Q: The target is a heme-binding protein from Actinomycetes, possibly one domain of it: MTEPSLETARTVAEAALAHARHLGINVSVCVVNSRGHELVTLRADGANWFTPGVARDKARTAAALRRDSGALDGMKGSYPELFRLIGEQLPFEPTTLPGGVVHEGETAWAVGVSGATPEQDVACARAGLSAV

The starting nanobody, numbered sequentially along its chain, is: QVQLQESGGGLVQPGGSLRLSCAASGRSISNADMSWFRQAPGKEREFVAVAMYGITMTFYADSVQGRFTVSRDDAKNTVYLQMNSLKPEDTAVYYCAILIYLSSGDVKLYWGQGTQVTVSS

Computed backbone of the complex, before any changes:
């Protein structure tokens, strides 16, 4: 089994929130498996109400395409027809916002973070993944 | 610096088939999306097909769906376009393109020199 366990997903999510506390920011974090199934979602006190959903969308985008969600912004700019075709085939709307980070391995699962600057969201996501 | 070299173009009758190849050098394609575009005389270059890296997803322009198949062989650093049931409107210069993802978050699109496909009786 190469999918993350719930315990692994919680460890990642808590580590991402710990990094957010270190930075003095309030974020939401979501961990999904390689099929986009939501394993854990946490919203820090003070994070805007919509940030759990945005974090989930970032994570699902990263898992589905096996690349960080922010990479899709450059794709959309350089290759807008491909971005459109991807959106037509996925069962959800992909996001171009940074903060969805893929865990590379035999299966590509992902973490998404939302609530701060794009750079801070990515940093929190990477900190979460570094815990495992 | 990546370089792309297309081959396999030529003259074919309507209903016929051709297989295009695109050999990449200068970098591995294993972390890049590989695509085909085409440009007919007097027209803008248009998307044909793409084989994304890391996943089995391929996408096609509506005009070629069901007739063309894109595939990639990362070990040979090569991408292919199998073109079946060719029509006169498929006549164009076909370009291979590579989409490279940069650590900055930007992407770069590089082009080959092109190969002519002519569908004519």

A: Every structure and binding outcome here is a prediction, with no laboratory measurement behind it.

Q: The first trial changes the binder's tyrosine 53 to tryptophan. This CDR2 residue rests against target Arg67 and hydrogen-bonds to it through the backbone. What is the expected outcome?

A: Diminished binding is predicted. Trp53 keeps both interactions, but binder Phe59 loses target Leu82 and Leu85, so the cost may lie elsewhere in the interface.

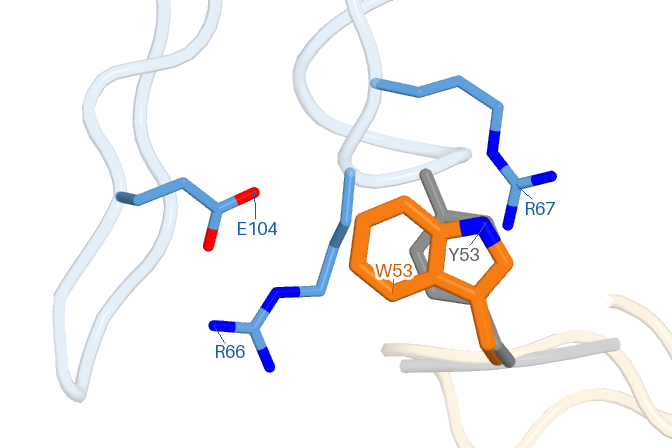
Tyrosine 53 to tryptophan near target Arg66 and Arg67, with the old side chain gray, the new orange and the target blue. These views use one predicted model apiece and draw its polar contacts as dashes; some don't hold up in repeat predictions, and the text doesn't count them.

Q: Take aspartate 33 to threonine, leucine 99 to phenylalanine and tyrosine 101 to arginine. In CDR1, Asp33 forms a salt bridge with target Arg67. In CDR3, Leu99 touches target Met75 and Tyr79, while Tyr101 hydrogen-bonds to Arg67 and touches Ala71 and Met75. Is this variant a stronger binder?

A: No, it is predicted to be much weaker, with no reliable placement. Removing a negative charge and adding a positive one near Arg67 may be responsible.

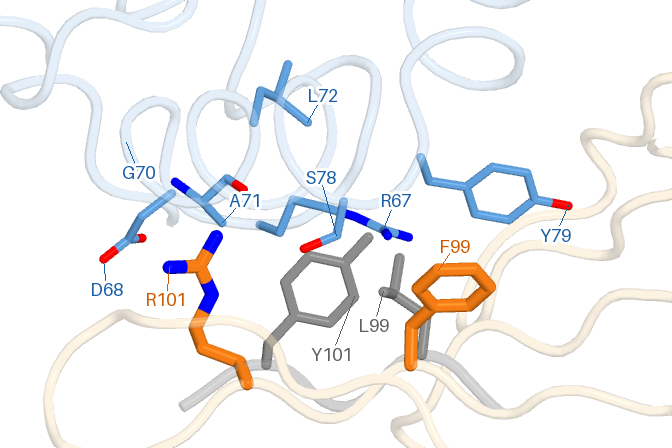
Phe99 and Arg101 overlaid on the parent's pose, near target Arg67, Ala71 and Tyr79.

Q: Do tyrosine 53 to arginine, phenylalanine 59 to tyrosine and valine 107 to phenylalanine disrupt association? Tyr53 meets target Arg67, Phe59 in CDR2 covers Leu82, Leu85, Ile86 and Gln89, and Val107 in CDR3 touches Gly74.

A: Yes, severely in the model, leaving the binding geometry uncertain. Charge repulsion, a hydroxyl among leucines or crowding at Gly74 could each contribute.

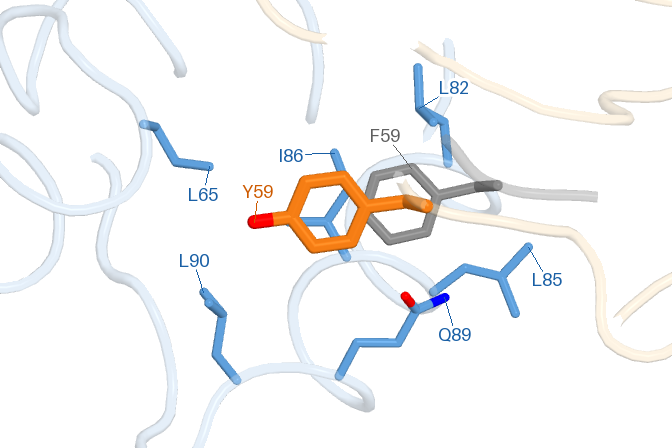
Phenylalanine 59 to tyrosine beside target Leu82, Leu85, Ile86 and Gln89.

Q: Does tyrosine 53 to aspartate, replacing the ring against target Arg67, give better affinity than the parent sequence has?

A: No, predicted affinity is poorer. The backbone hydrogen bond survives, but the packing disappears and no salt bridge forms, suggesting that the ring is useful.

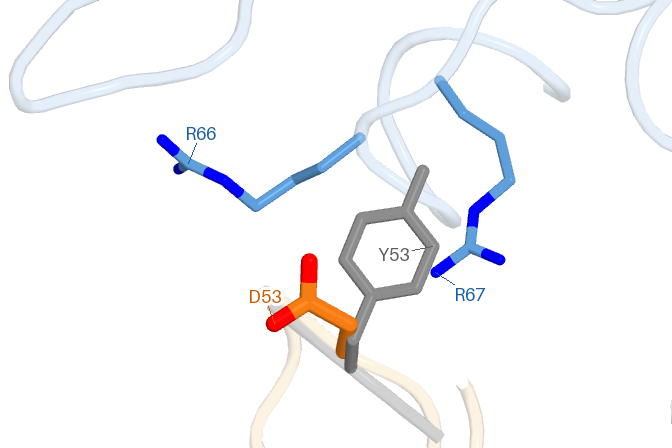
Tyrosine 53 to aspartate near target Arg66 and Arg67.

Q: Met52 in CDR2 touches target Ile86, and Gly105 in CDR3 grazes Gly70 and Ala71. In what direction would methionine 52 to phenylalanine with glycine 105 to threonine move binding?

A: Downward, by prediction. Phe52 adds target Arg67, Met75 and Leu82, and Thr105 reaches Pro98. Framework Phe47 loses target Glu81, but the contacts don't explain the decline.

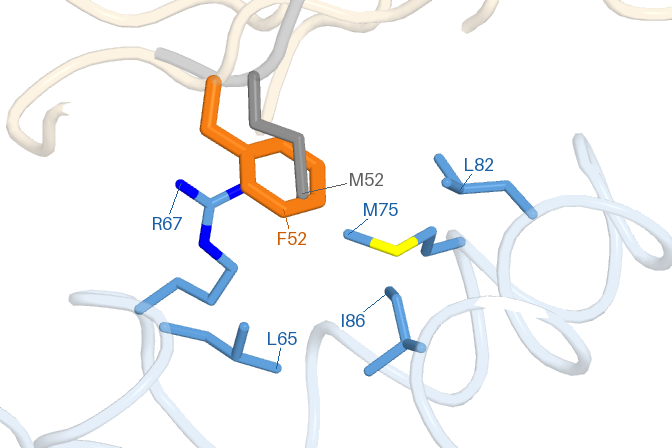
Methionine 52 to phenylalanine among target Arg67, Met75, Leu82 and Ile86.

Q: What is expected from isoleucine 55 to leucine with leucine 99 to isoleucine? Ile55 in CDR2 lies against target Leu65 and Arg66, and Leu99 against Met75 and Tyr79.

A: Binding is expected to diminish. Leu55 keeps only Arg66, and Ile99 merely brushes target Leu82. Moving the side-chain branches seems to spoil the hydrophobic fit.

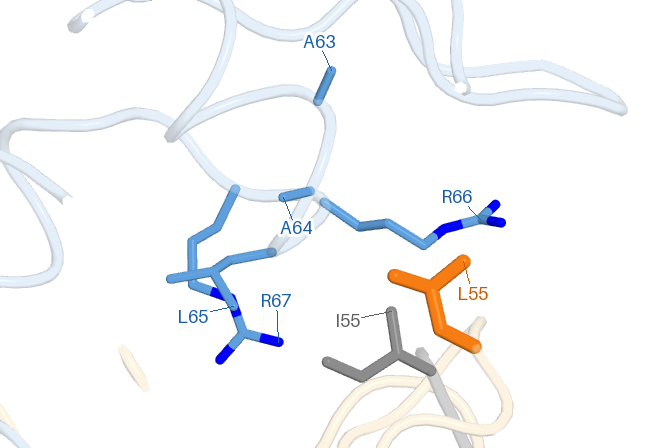
Isoleucine 55 to leucine near target Leu65 and Arg66.

Q: Do serine 35 to valine, tyrosine 101 to tryptophan and valine 107 to asparagine make a stronger binder? Ser35 in CDR1 touches target Tyr79, Tyr101 bonds to Arg67, and Val107 meets Gly74.

A: No, a weaker one is predicted. Val35 makes no lasting contact, and Asn107 hydrogen-bonds to target Ser78. Trp101 spreads across Ala71, Gly74, Met75 and Tyr79 but abandons Arg67, which may outweigh those gains.

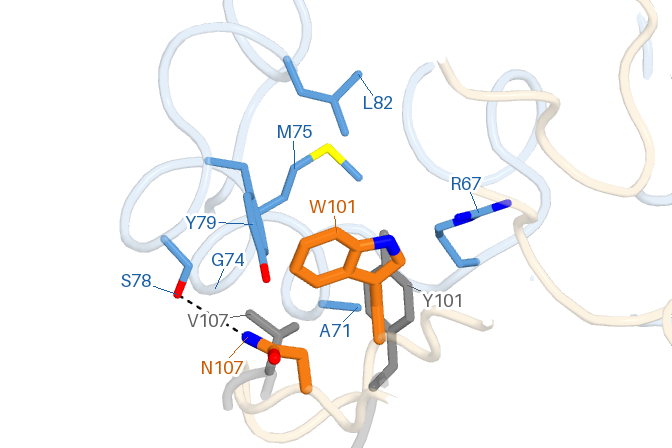
Tyrosine 101 to tryptophan and valine 107 to asparagine near target Arg67, Met75 and Ser78.

Q: Asp33 pairs with target Arg67, and Ser35 touches Tyr79. Does aspartate 33 to threonine with serine 35 to tyrosine disrupt association?

A: Yes, the predicted disruption is large, and no convincing complex emerges. Threonine cannot form the salt bridge, and a ring at 35 may crowd Tyr79.

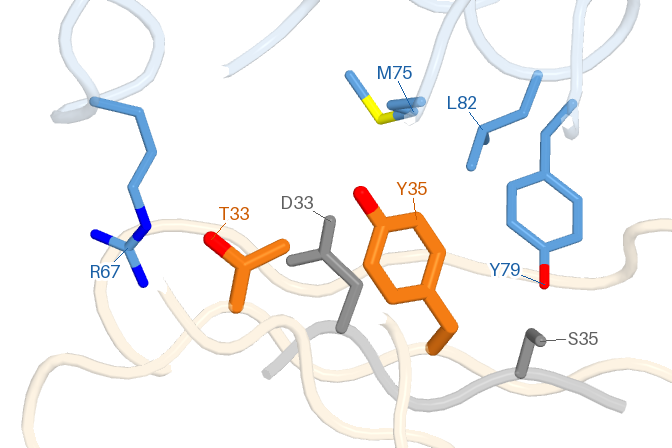
Aspartate 33 to threonine and serine 35 to tyrosine near target Arg67 and Tyr79.

Q: Gly54 in CDR2 only skims target Arg66. Does glycine 54 to proline improve on the parent sequence's affinity?

A: No, computed affinity is poorer. Pro54 packs against Arg66, but its neighbors Tyr53 and Ile55 lose packing with target Arg67 and Leu65, respectively. Proline's rigidity probably distorts the loop.

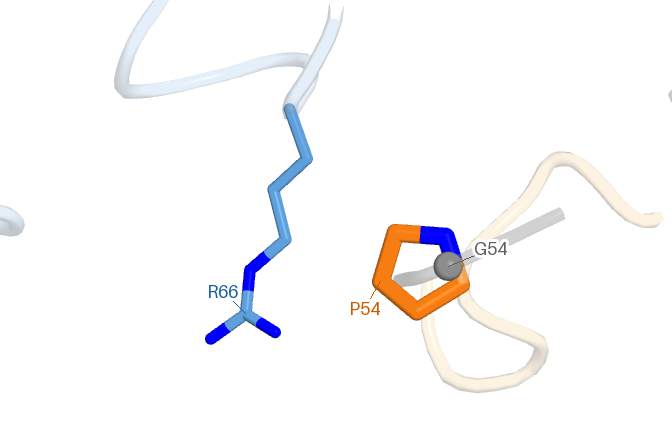
Glycine 54 to proline beside target Arg66.

Q: Which way would glycine 54 to threonine, tyrosine 101 to asparagine and glycine 105 to aspartate move binding? The glycines graze target Arg66 and Gly70, respectively, while Tyr101 spans Arg67, Ala71 and Met75.

A: Downward in the model, and the binder shifts. Thr54 hydrogen-bonds to the backbone of target Ala64. Asn101 bonds to Arg66 and Arg67 but loses Ala71 and Met75. Asp105 pairs with Arg126 yet approaches negative Asp68. Repulsion and lost packing may outweigh the new bonds.

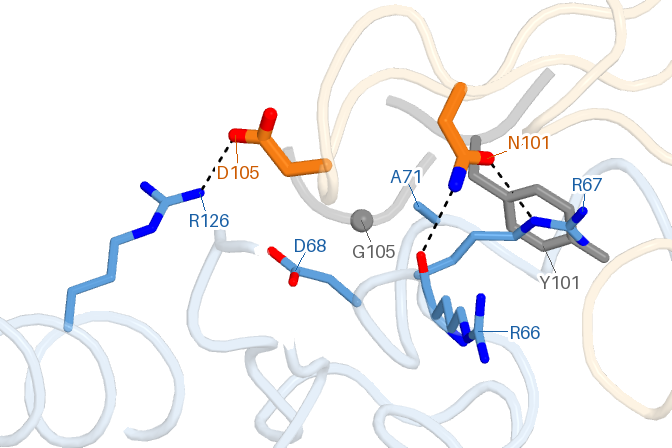
Tyrosine 101 to asparagine and glycine 105 to aspartate near target Arg67, Asp68 and Arg126, with the old binder overlaid on the new pose.

Q: What is the expected outcome of glycine 105 to asparagine, where the glycine lightly contacts target Gly70 and Ala71?

A: Binding is predicted to improve, so this becomes the parent sequence. Asn105 settles against Gly70, binder Met52 gains target Leu82, and binder Gly54 gains a backbone hydrogen bond to Arg66. A neutral side chain may fill the gap without aspartate's repulsion.

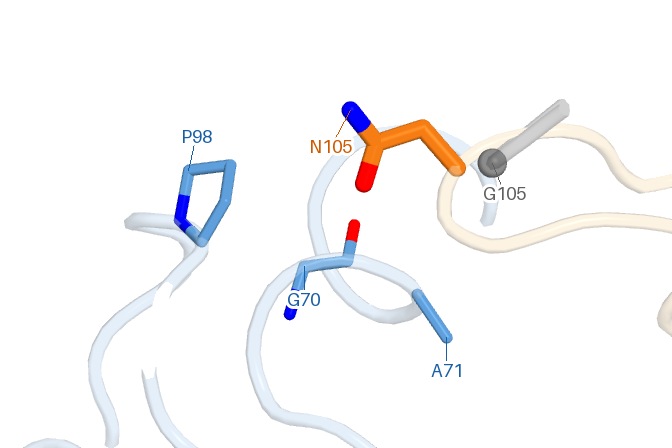
Glycine 105 to asparagine near target Gly70, Ala71 and Pro98.

Q: Is a variant with tyrosine 53 to phenylalanine, phenylalanine 59 to tyrosine and tyrosine 101 to glycine stronger? Both original tyrosines engage target Arg67, and Phe59 covers the patch around Leu85.

A: No, it is predicted to be far weaker, without a trustworthy binding position. Stripping away the side chain at 101 is a plausible cause, though the other replacements may contribute.

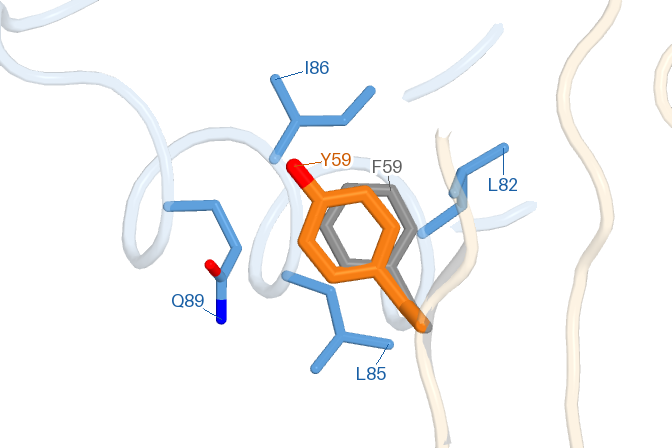
Phenylalanine 59 to tyrosine overlaid on the parent's pose, near target Leu82, Leu85 and Ile86.

Q: Does tyrosine 101 to methionine alone disrupt association? The tyrosine hydrogen-bonds to target Arg67 and packs against it, Ala71 and Met75.

A: Yes, the model shows a large loss. Met101 keeps only Ala71, and binder Ser35 and Phe47 lose their packing with target Tyr79. This position seems to need both ring and hydroxyl.

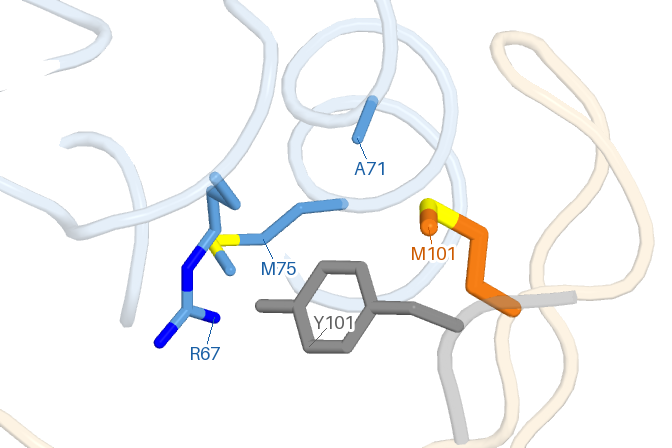
Tyrosine 101 to methionine near target Arg67, Ala71 and Met75.

Q: Does tyrosine 53 to aspartate with glycine 54 to asparagine give better affinity than the parent sequence? Their backbones bond to target Arg67 and Arg66, respectively, and Tyr53 also lies against Arg67.

A: No, predicted affinity is much poorer. Both bonds remain, Asp53 forms a salt bridge with Arg67, and Asn54 touches Arg66. However, binder Phe47, Met52 and Tyr101 lose target Tyr79, Leu82 and Met75, respectively. The charge pair apparently cannot compensate.

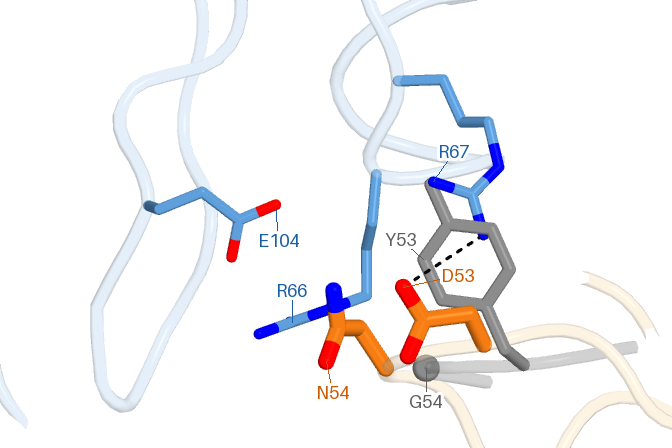
Tyrosine 53 to aspartate and glycine 54 to asparagine near target Arg66 and Arg67.

Q: In what direction would serine 35 to glycine with isoleucine 55 to valine move binding? Ser35 now hydrogen-bonds to target Tyr79, and Ile55 touches Leu65 and Arg66.

A: Upward, by prediction, and both replacements enter the parent sequence. Val55 keeps both contacts, while Gly35 has no consistent partner. Binder Val50 gains Tyr79 and Phe37 gains target Glu81, perhaps because smaller side chains allow a closer approach.

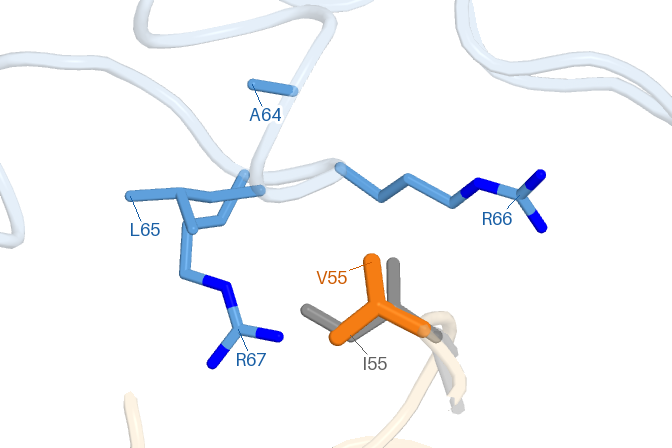
Isoleucine 55 to valine near target Leu65 and Arg66.

Q: What is expected from asparagine 31 to threonine, tyrosine 53 to tryptophan and serine 103 to proline? Tyr53 engages target Arg67, while Asn31 in CDR1 and Ser103 in CDR3 have no regular target contact.

A: Predicted binding improves, and all three are kept. Trp53 lies against Arg66 and Arg67 and retains the backbone bond. Thr31 and Pro103 still lack steady contacts but might shape their loops. Tryptophan alone fared worse earlier, so the gain may depend on its companions or the changed parent sequence.

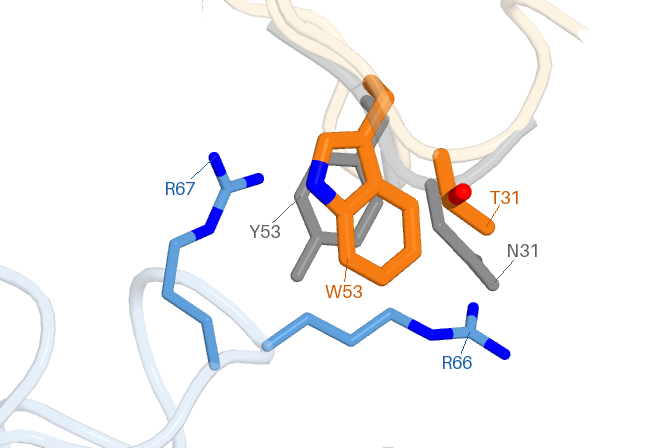
Tyrosine 53 to tryptophan and asparagine 31 to threonine, with target Arg66 and Arg67.

Q: Which design is best overall?

A: This last one, confidently modelled and predicted to bind far better than the start: QVQLQESGGGLVQPGGSLRLSCAASGRSISTADMGWFRQAPGKEREFVAVAMWGVTMTFYADSVQGRFTVSRDDAKNTVYLQMNSLKPEDTAVYYCAILIYLPSNDVKLYWGQGTQVTVSS

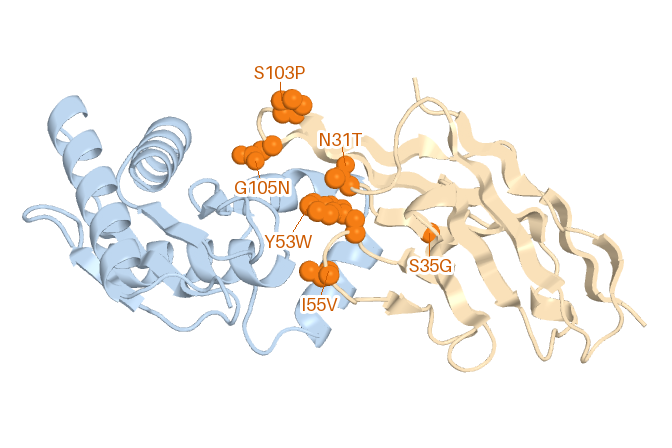
The final complex, target pale blue and binder pale orange, with changed side chains as orange spheres.

Q: What does this target want from a binder?

A: The predictions favor surrounding target Arg67 with an aspartate at binder position 33, an aromatic ring at 53 and tyrosine at 101. Tyr101 has the clearest support, while Asp33 is never replaced alone.

They also favor hydrophobic cover for the target's helices: Phe37, Phe47, Val50 and Leu99 around Tyr79, and Met52 and Phe59 over Leu82 and Ile86. Neutral asparagine suits position 105, and small residues at 35 and 55 work as a pair.

They disfavor positive charges near Arg67, aspartate at 53, bulk at 35 and replacing Gly54. Extra contacts or salt bridges are not expected to help when established packing is lost.